Q: The target is an HTH arsR-type domain-containing protein: MSTATVTHTSALSRVGNALSDDTRTGILLALRNGPARPSELARQLDVSKQVMSNQLACLRGCGLVTSIPEGRNVWYSLADPRLGHVLGELLELVVTIDPTCCSPDGCTCS

The starting design is an 83-residue minibinder: GGGMTPYEYFRRNFEEAYRLLMEARRSSDPVERRLYRNITRALRPIPPAPPGEEEAQRKLLRPVAESLMRQLRRYREKKRAKQ

Structure prediction before any mutation:
């Protein structure tokens, strides 16, 4: 088994795991519109500041967002603008996928 | 062949987006400089458009110009409203 093959599969699986949470997905979708502060994201997604802080730390650790200090603020943005495009393409795909098969609650196909 | 770089294309066809891109590049605001780098990465050097293909390149680049303007303007508005 080649290390390169396992590494690519593992990397994609980690991205998939990051996207399996509604809050994390909501954060990534919101950041397509430009940099945002944690307080703005928390208000927009209706979650506590503590939940938002934890989710942003997760996304930053996964390499999907980056933090940018600016004065007394910290702004977050997508780590790569191509991620925004990919997420848009994924949204187009999942609208046409059977929602009863691969729901946010898990895969129940069988 | 002899087409235009994405920056030349923006300068000639999307003047407002080009102006905003150049402002972000030289900004003292690190968030604006990061946005500049992100947009530049998305633009990646595109070969000059072949002769007769300039409108196809315009269609390709228009969404990038609109995204730049939207993101930078929204960021600036949010920053001003909160300071």
């Amino acid at each position: 088994m080649s290390t390169a093959t396992v590494t690519h599969t593992s990397a994609l699986s980690r991205v998939g795991n990051a996207l399996s949470d509604d809050t994390r997905t909501g954060i990534l979708l919101a950041l397509r519109n430009g940099p945002a502060r944690p307080s703005e994201l928390a208000r927009q997604l209706d979650v506590s500041k503590q939940v938002m802080s934890n989710q942003l730390a997760c996304l930053r650790g996964c390499g999907l967002v980056t933090s940018i200090p600016e004065g007394r603020n910290v702004w977050y943005s997508l780590a790569d603008p191509r991620l925004g495009h990919v997420l848009g393409e994924l949204l187009e795909l999942v609208v046409t996928i059977d929602p009863t098969c691969c729901s946010p609650d898990g895969c129940t196909c069988s | 062949g002899g087409g235009m770089t994405p920056y030349e294309y923006f300068r000639r066809n999307f003047e407002e987006a080009y102006r905003l891109l150049m402002e972000a590049r030289r900004s003292s605001d690190p968030v604006e400089r990061r946005l500049y780098r992100n947009i530049t990465r998305a633009l990646r050097p595109i070969p000059p458009a072949p002769p007769g293909e300039e409108e196809a390149q315009r269609k390709l680049l228009r969404p990038v110009a609109e995204s730049l303007m939207r993101q930078l303007r929204r960021y600036r508005e949010k920053k001003r409203a909160k300071q």

How does it sit on the target?

A: It uses its third and fourth helices. On helix 3, Val31 nestles among the target's Pro35, Ile68, Glu70 and Trp75, while Asn38 and Ala42 meet target Pro81. On helix 4, Gln71 lies against target Asn33 and Gly34, and Tyr75 and Lys78 against target Trp75. All structures and outcomes here are computed predictions, judged at the interface, rather than measurements.

Q: With that as the parent, what does Gln71Asn do?

A: It underperforms in silico. Glutamine rests on the target's Asn33 and Gly34, whereas the variant cannot be placed reliably. Asparagine is one carbon shorter and may lack the reach in this parent.

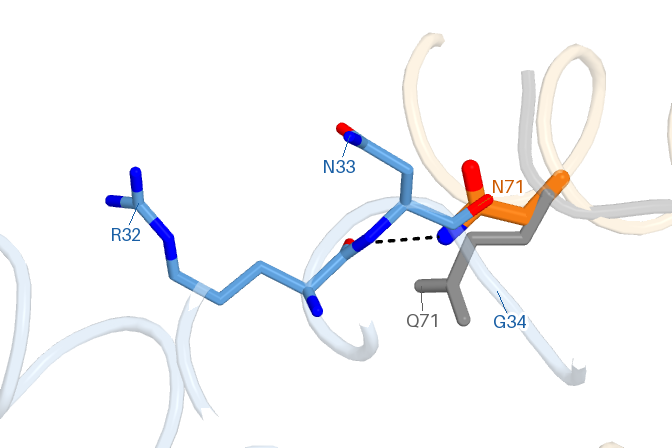
Gln71Asn beside target Arg32, Asn33 and Gly34, with the old side chain gray, the new one orange and target residues blue. Only one of the repeated predictions is pictured each time, with dashes for its possible hydrogen bonds; the discussion ignores those that don't recur across predictions.

Q: And Asp29Gln with Val31Met?

A: Predicted affinity is about unchanged, so the parent stays. Gln29, in the loop before helix 3, removes a negative charge near target Glu70 but hardly engages it. Met31 covers target Pro35, Ile68 and Trp75 as valine does, suggesting room for a longer nonpolar side chain.

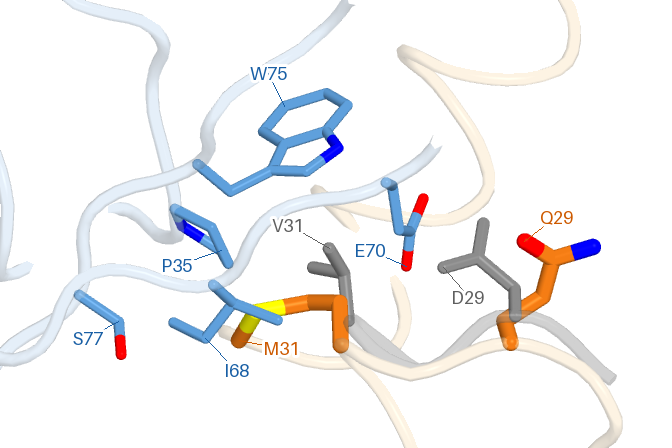
Val31Met and Asp29Gln with target Pro35, Ile68, Glu70, Trp75 and Ser77.

Q: What about Val31Asn?

A: The calculation disfavors it, and finds no dependable binding arrangement. A polar amide probably makes a poor substitute for valine against the target's hydrophobic Pro35, Ile68 and Trp75.

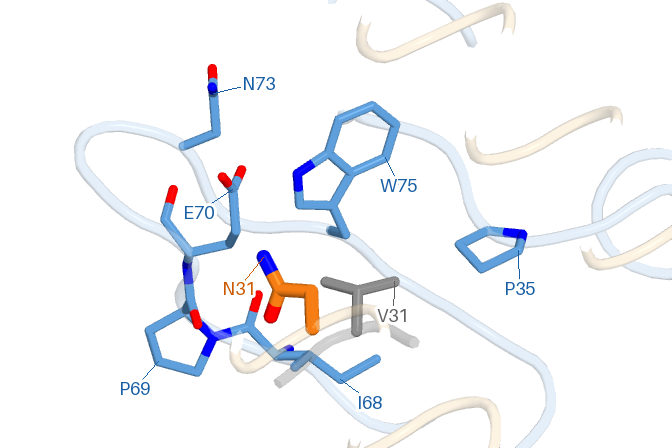
Val31Asn, laid onto the parent's pose, near target Pro35, Ile68, Glu70 and Trp75.

Q: How does Lys78Leu fare?

A: It is predicted to be harmful. Lys78 forms a salt bridge with target Glu40, hydrogen-bonds to the backbone of Pro35 and lies against Trp75. Leucine can make neither polar interaction, which may be why the binder's placement becomes uncertain.

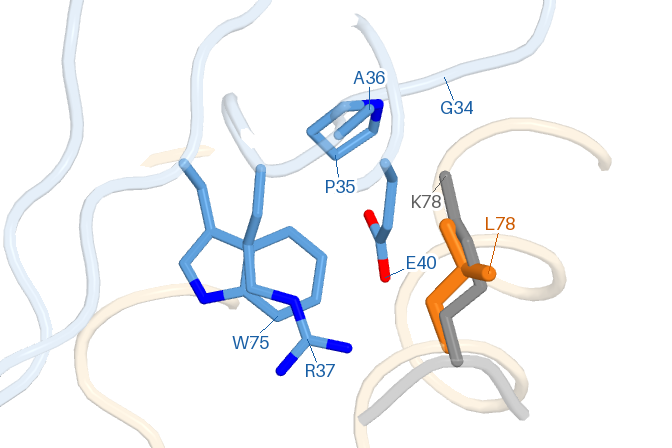
Lys78Leu with target Pro35, Arg37, Glu40 and Trp75.

Q: What happens with Val31Ala, Arg44Phe and Lys82Met together?

A: Predicted affinity is lower. In the parent, Val31 sits in the hydrophobic patch, Lys82 touches target Arg37, and Arg44 on helix 3 has no consistent partner. The variant has no trustworthy pose, so its contacts cannot show which mutation is responsible.

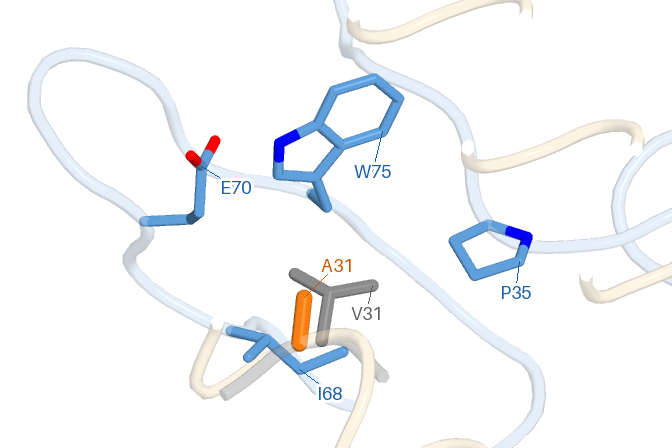
Val31Ala, laid onto the parent's pose, with target Pro35, Ile68, Glu70 and Trp75.

Q: And Arg41Tyr with Lys78Ile?

A: This pair underperforms in silico, with no well-defined complex. Arg41 on helix 3 hydrogen-bonds to the backbone of target Ala79 in the parent. Isoleucine, like leucine, cannot replace lysine's salt bridge, though either mutation could contribute.

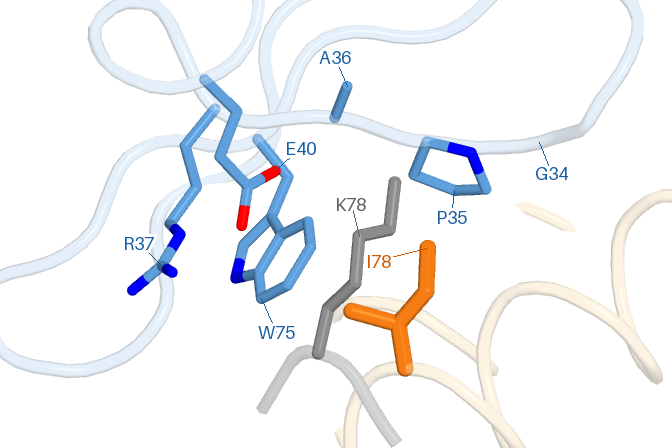
Lys78Ile with target Pro35, Arg37, Glu40 and Trp75.

Q: What does Pro63Tyr do?

A: Predicted affinity is far higher, and this variant becomes the parent. Proline makes no lasting contact, whereas tyrosine lies against target Gly84 and His85. Removing proline may also steady helix 4. Elsewhere, binder Asn38 gains a hydrogen bond to the backbone of target Leu78, and binder Ile39 and Ile46 reach target Pro81 and Arg82, respectively.

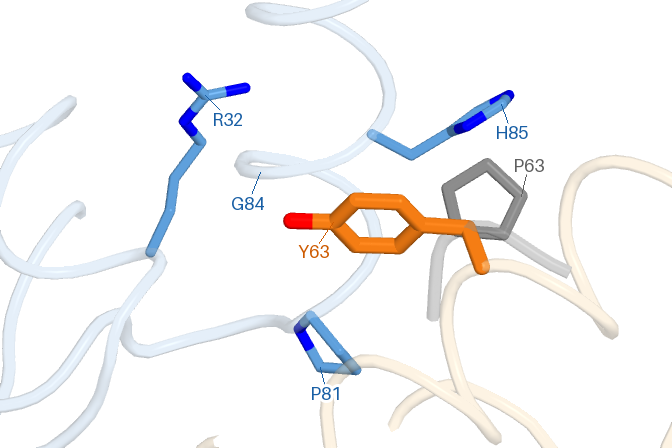
Pro63Tyr, with the old binder laid onto the new pose, near target Pro81, Gly84 and His85.

Q: How about Asp29Ser, Arg34Phe and Val64Leu?

A: The variant outperforms the parent in silico, and all three are kept. Ser29 replaces a likely repulsion from target Glu70 with a hydrogen bond. Phe34, on helix 3, gives up arginine's hydrogen bond to target Thr66 but spreads over the strand residues Thr66, Ile68 and Ser77. Leu64, on helix 4, touches target Pro81 as valine does. Their contributions cannot be separated.

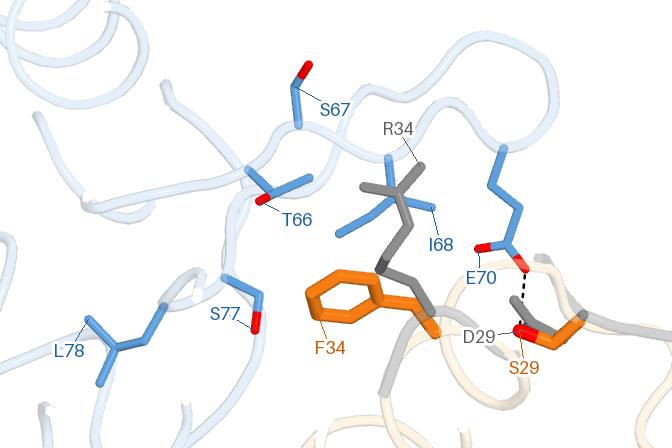
Arg34Phe and Asp29Ser with target Thr66, Ile68, Glu70 and Ser77.

Q: And Ile39Tyr with Pro45Glu, both on helix 3?

A: The calculation favors the pair, which is carried forward. Tyr39 keeps the contact with target Pro81. Glu45, replacing an unengaged proline, forms a salt bridge with target Arg82, although it also approaches the negative Asp80. The gain could reflect charge pairing, the aromatic ring or a more regular helix.

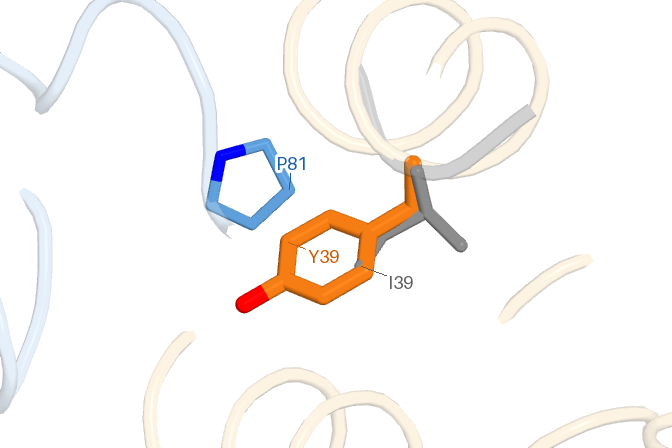
Ile39Tyr with target Pro81.

Q: What of Ser29Asp, Ala42Val and Gln71Asn?

A: Together they are predicted to be harmless, but are not kept. Asp29 trades the hydrogen bond to target Glu70 for neighboring like charges, while Val42 stays on target Pro81 and Arg82. Asn71 holds onto target Gly34 and Pro35 and bonds to the backbone of Arg32, so its earlier cost seems to depend on context.

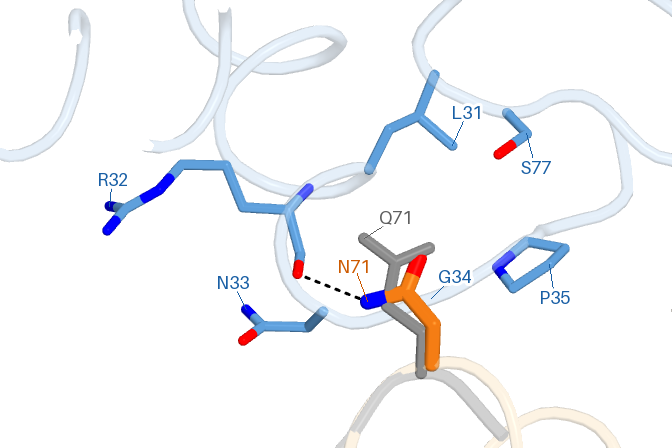
Gln71Asn with target Arg32, Asn33, Gly34 and Pro35.

Q: What does Arg70Asn do?

A: It performs about like the parent in silico and is set aside. Arg70, on helix 4, hydrogen-bonds to target Asn33 and the backbone of Arg32, whereas asparagine only grazes Asn33. Binder Arg74 now meets that residue, perhaps compensating.

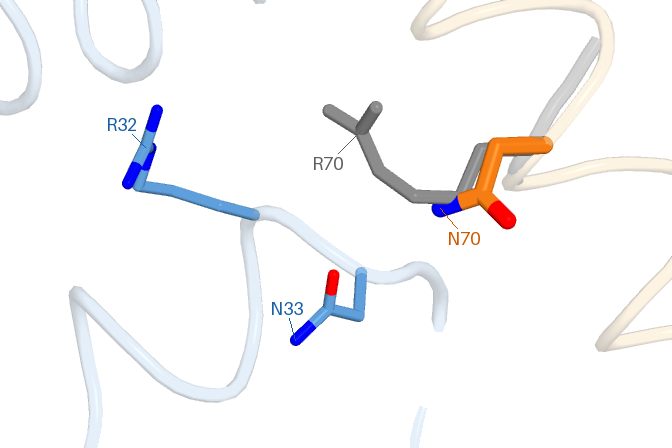
Arg70Asn with target Arg32 and Asn33.

Q: How do Ala42Trp, Leu60Met and Tyr63His fare?

A: They are disfavored by the calculation. Trp42 touches target Arg82 but loses Pro81. On helix 4, Met60 keeps leucine's contact with target His85, while His63 hydrogen-bonds to that histidine but leaves Gly84. The binder's Glu45 salt bridge and Asn38 bond to target Leu78 also disappear. Tryptophan's bulk or the smaller ring at 63 may be responsible.

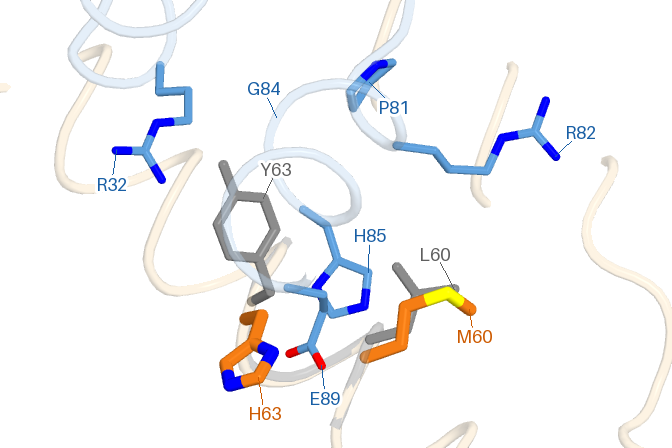
Tyr63His and Leu60Met with target Pro81, Arg82, Gly84 and His85.

Q: And Tyr39Ile, Ala42Lys and Tyr63Gln?

A: Predicted affinity is far lower. Ile39 still touches target Pro81. Lys42 pairs with target Asp80 but sits near the positive Arg82. Gln63 hydrogen-bonds to target His85 without tyrosine's packing. Binder Asn38 loses its bond to target Leu78, and binder Lys59 its salt bridge with target Glu89. The new polar contacts apparently cannot cover these losses.

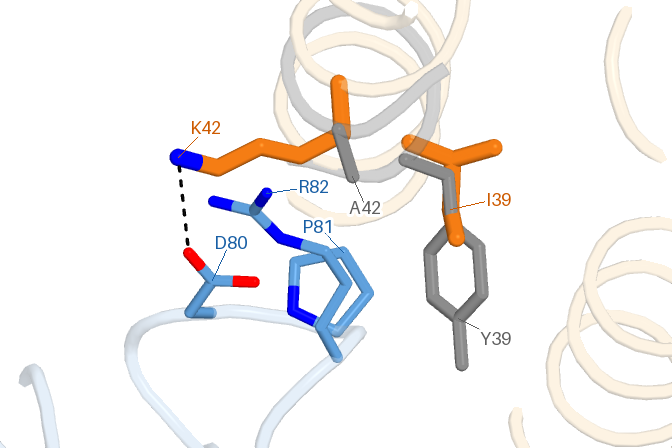
Ala42Lys and Tyr39Ile with target Asp80, Pro81 and Arg82.

Q: What about Ser29Asp, Arg58Glu and Lys59Ser?

A: The calculation finds little difference, and the parent stays. Asp29 again forfeits the bond to target Glu70. On helix 4, neither residue at 58 consistently reaches the target, and Ser59 drops the salt bridge to target Glu89, suggesting that it is dispensable here.

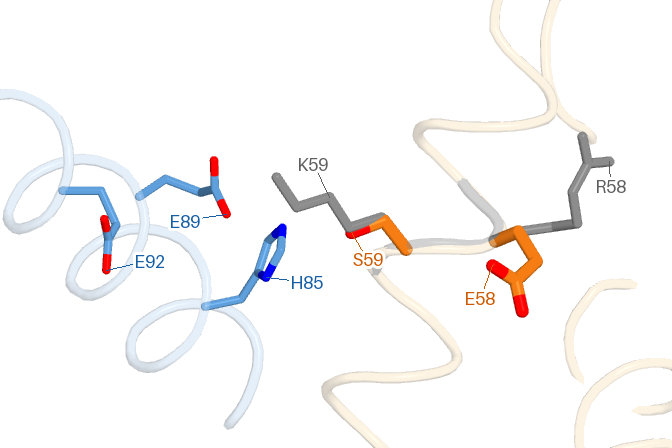
Lys59Ser and Arg58Glu with target His85, Glu89 and Glu92.

Q: What does Pro30Lys do?

A: It is predicted to be neutral and is not adopted. At the start of helix 3, proline's packing against target Glu70 gives way to a hydrogen bond from the binder's backbone. The added positive charge forms no salt bridge.

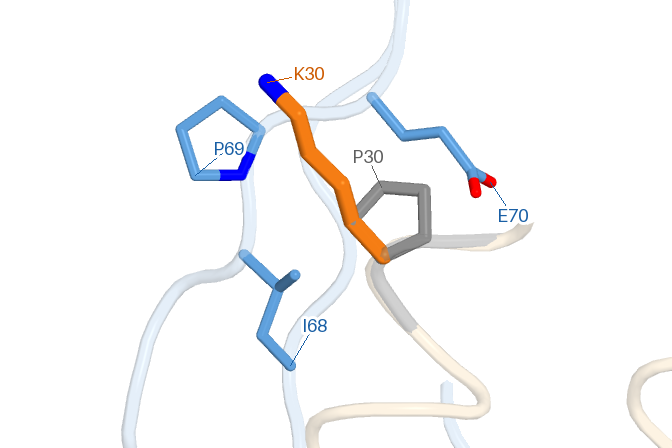
Pro30Lys with target Ile68, Pro69 and Glu70.

Q: And Val31Ala with Arg74Leu?

A: Predicted affinity stays about level, leaving the parent in place. Ala31 keeps target Pro35 but loses Ile68 and Trp75. On helix 4, Leu74 rests against target Asn33, which arginine only brushes, and binder Gln71 gains contact with target Arg32 and Asn33. These shifts may offset each other.

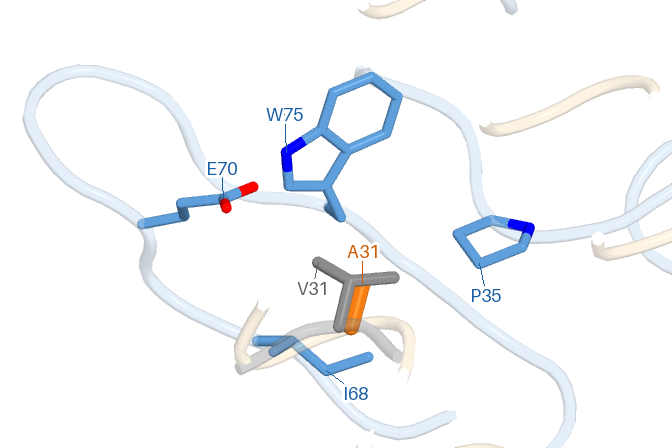
Val31Ala with target Pro35, Ile68, Glu70 and Trp75.

Q: Which design comes out best overall?

A: The one carrying Asp29Ser, Arg34Phe, Ile39Tyr, Pro45Glu, Pro63Tyr and Val64Leu, which far outperforms the start in silico.

Its sequence is: GGGMTPYEYFRRNFEEAYRLLMEARRSSSPVERFLYRNYTRALREIPPAPPGEEEAQRKLLRYLAESLMRQLRRYREKKRAKQ

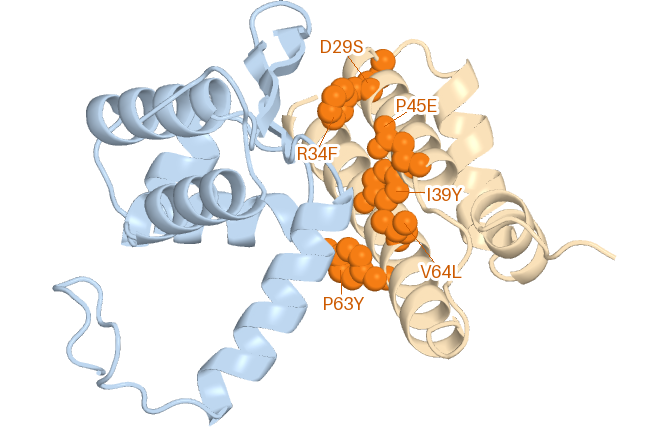
The final complex, with the target pale blue, the binder pale orange and side chains that differ from the start as orange spheres.

Q: What does this target want from a binder?

A: The predictions favor covering two patches. Around target Pro81, Gly84 and His85, the clearest preference is tyrosine at binder position 63. Tyr39, Leu64, a small nonpolar residue at 42 and Glu45 opposite target Arg82 also suit this patch, though their support comes from combined mutations.

Around target Pro35, Ile68 and Trp75, the predictions favor a nonpolar residue at binder position 31 and Lys78 reaching target Glu40. Binder Phe34 on the strands and Ser29 beside target Glu70 belong to a favored combination. Binder positions 30, 58, 59 and 70 appear more tolerant.

The calculations disfavor asparagine at 31, aliphatic replacements for Lys78, and combinations that put a large residue at 42 while removing Tyr63. Shortening Gln71 is predicted to be harmful in the starting design, but is tolerated alongside other mutations in a later parent.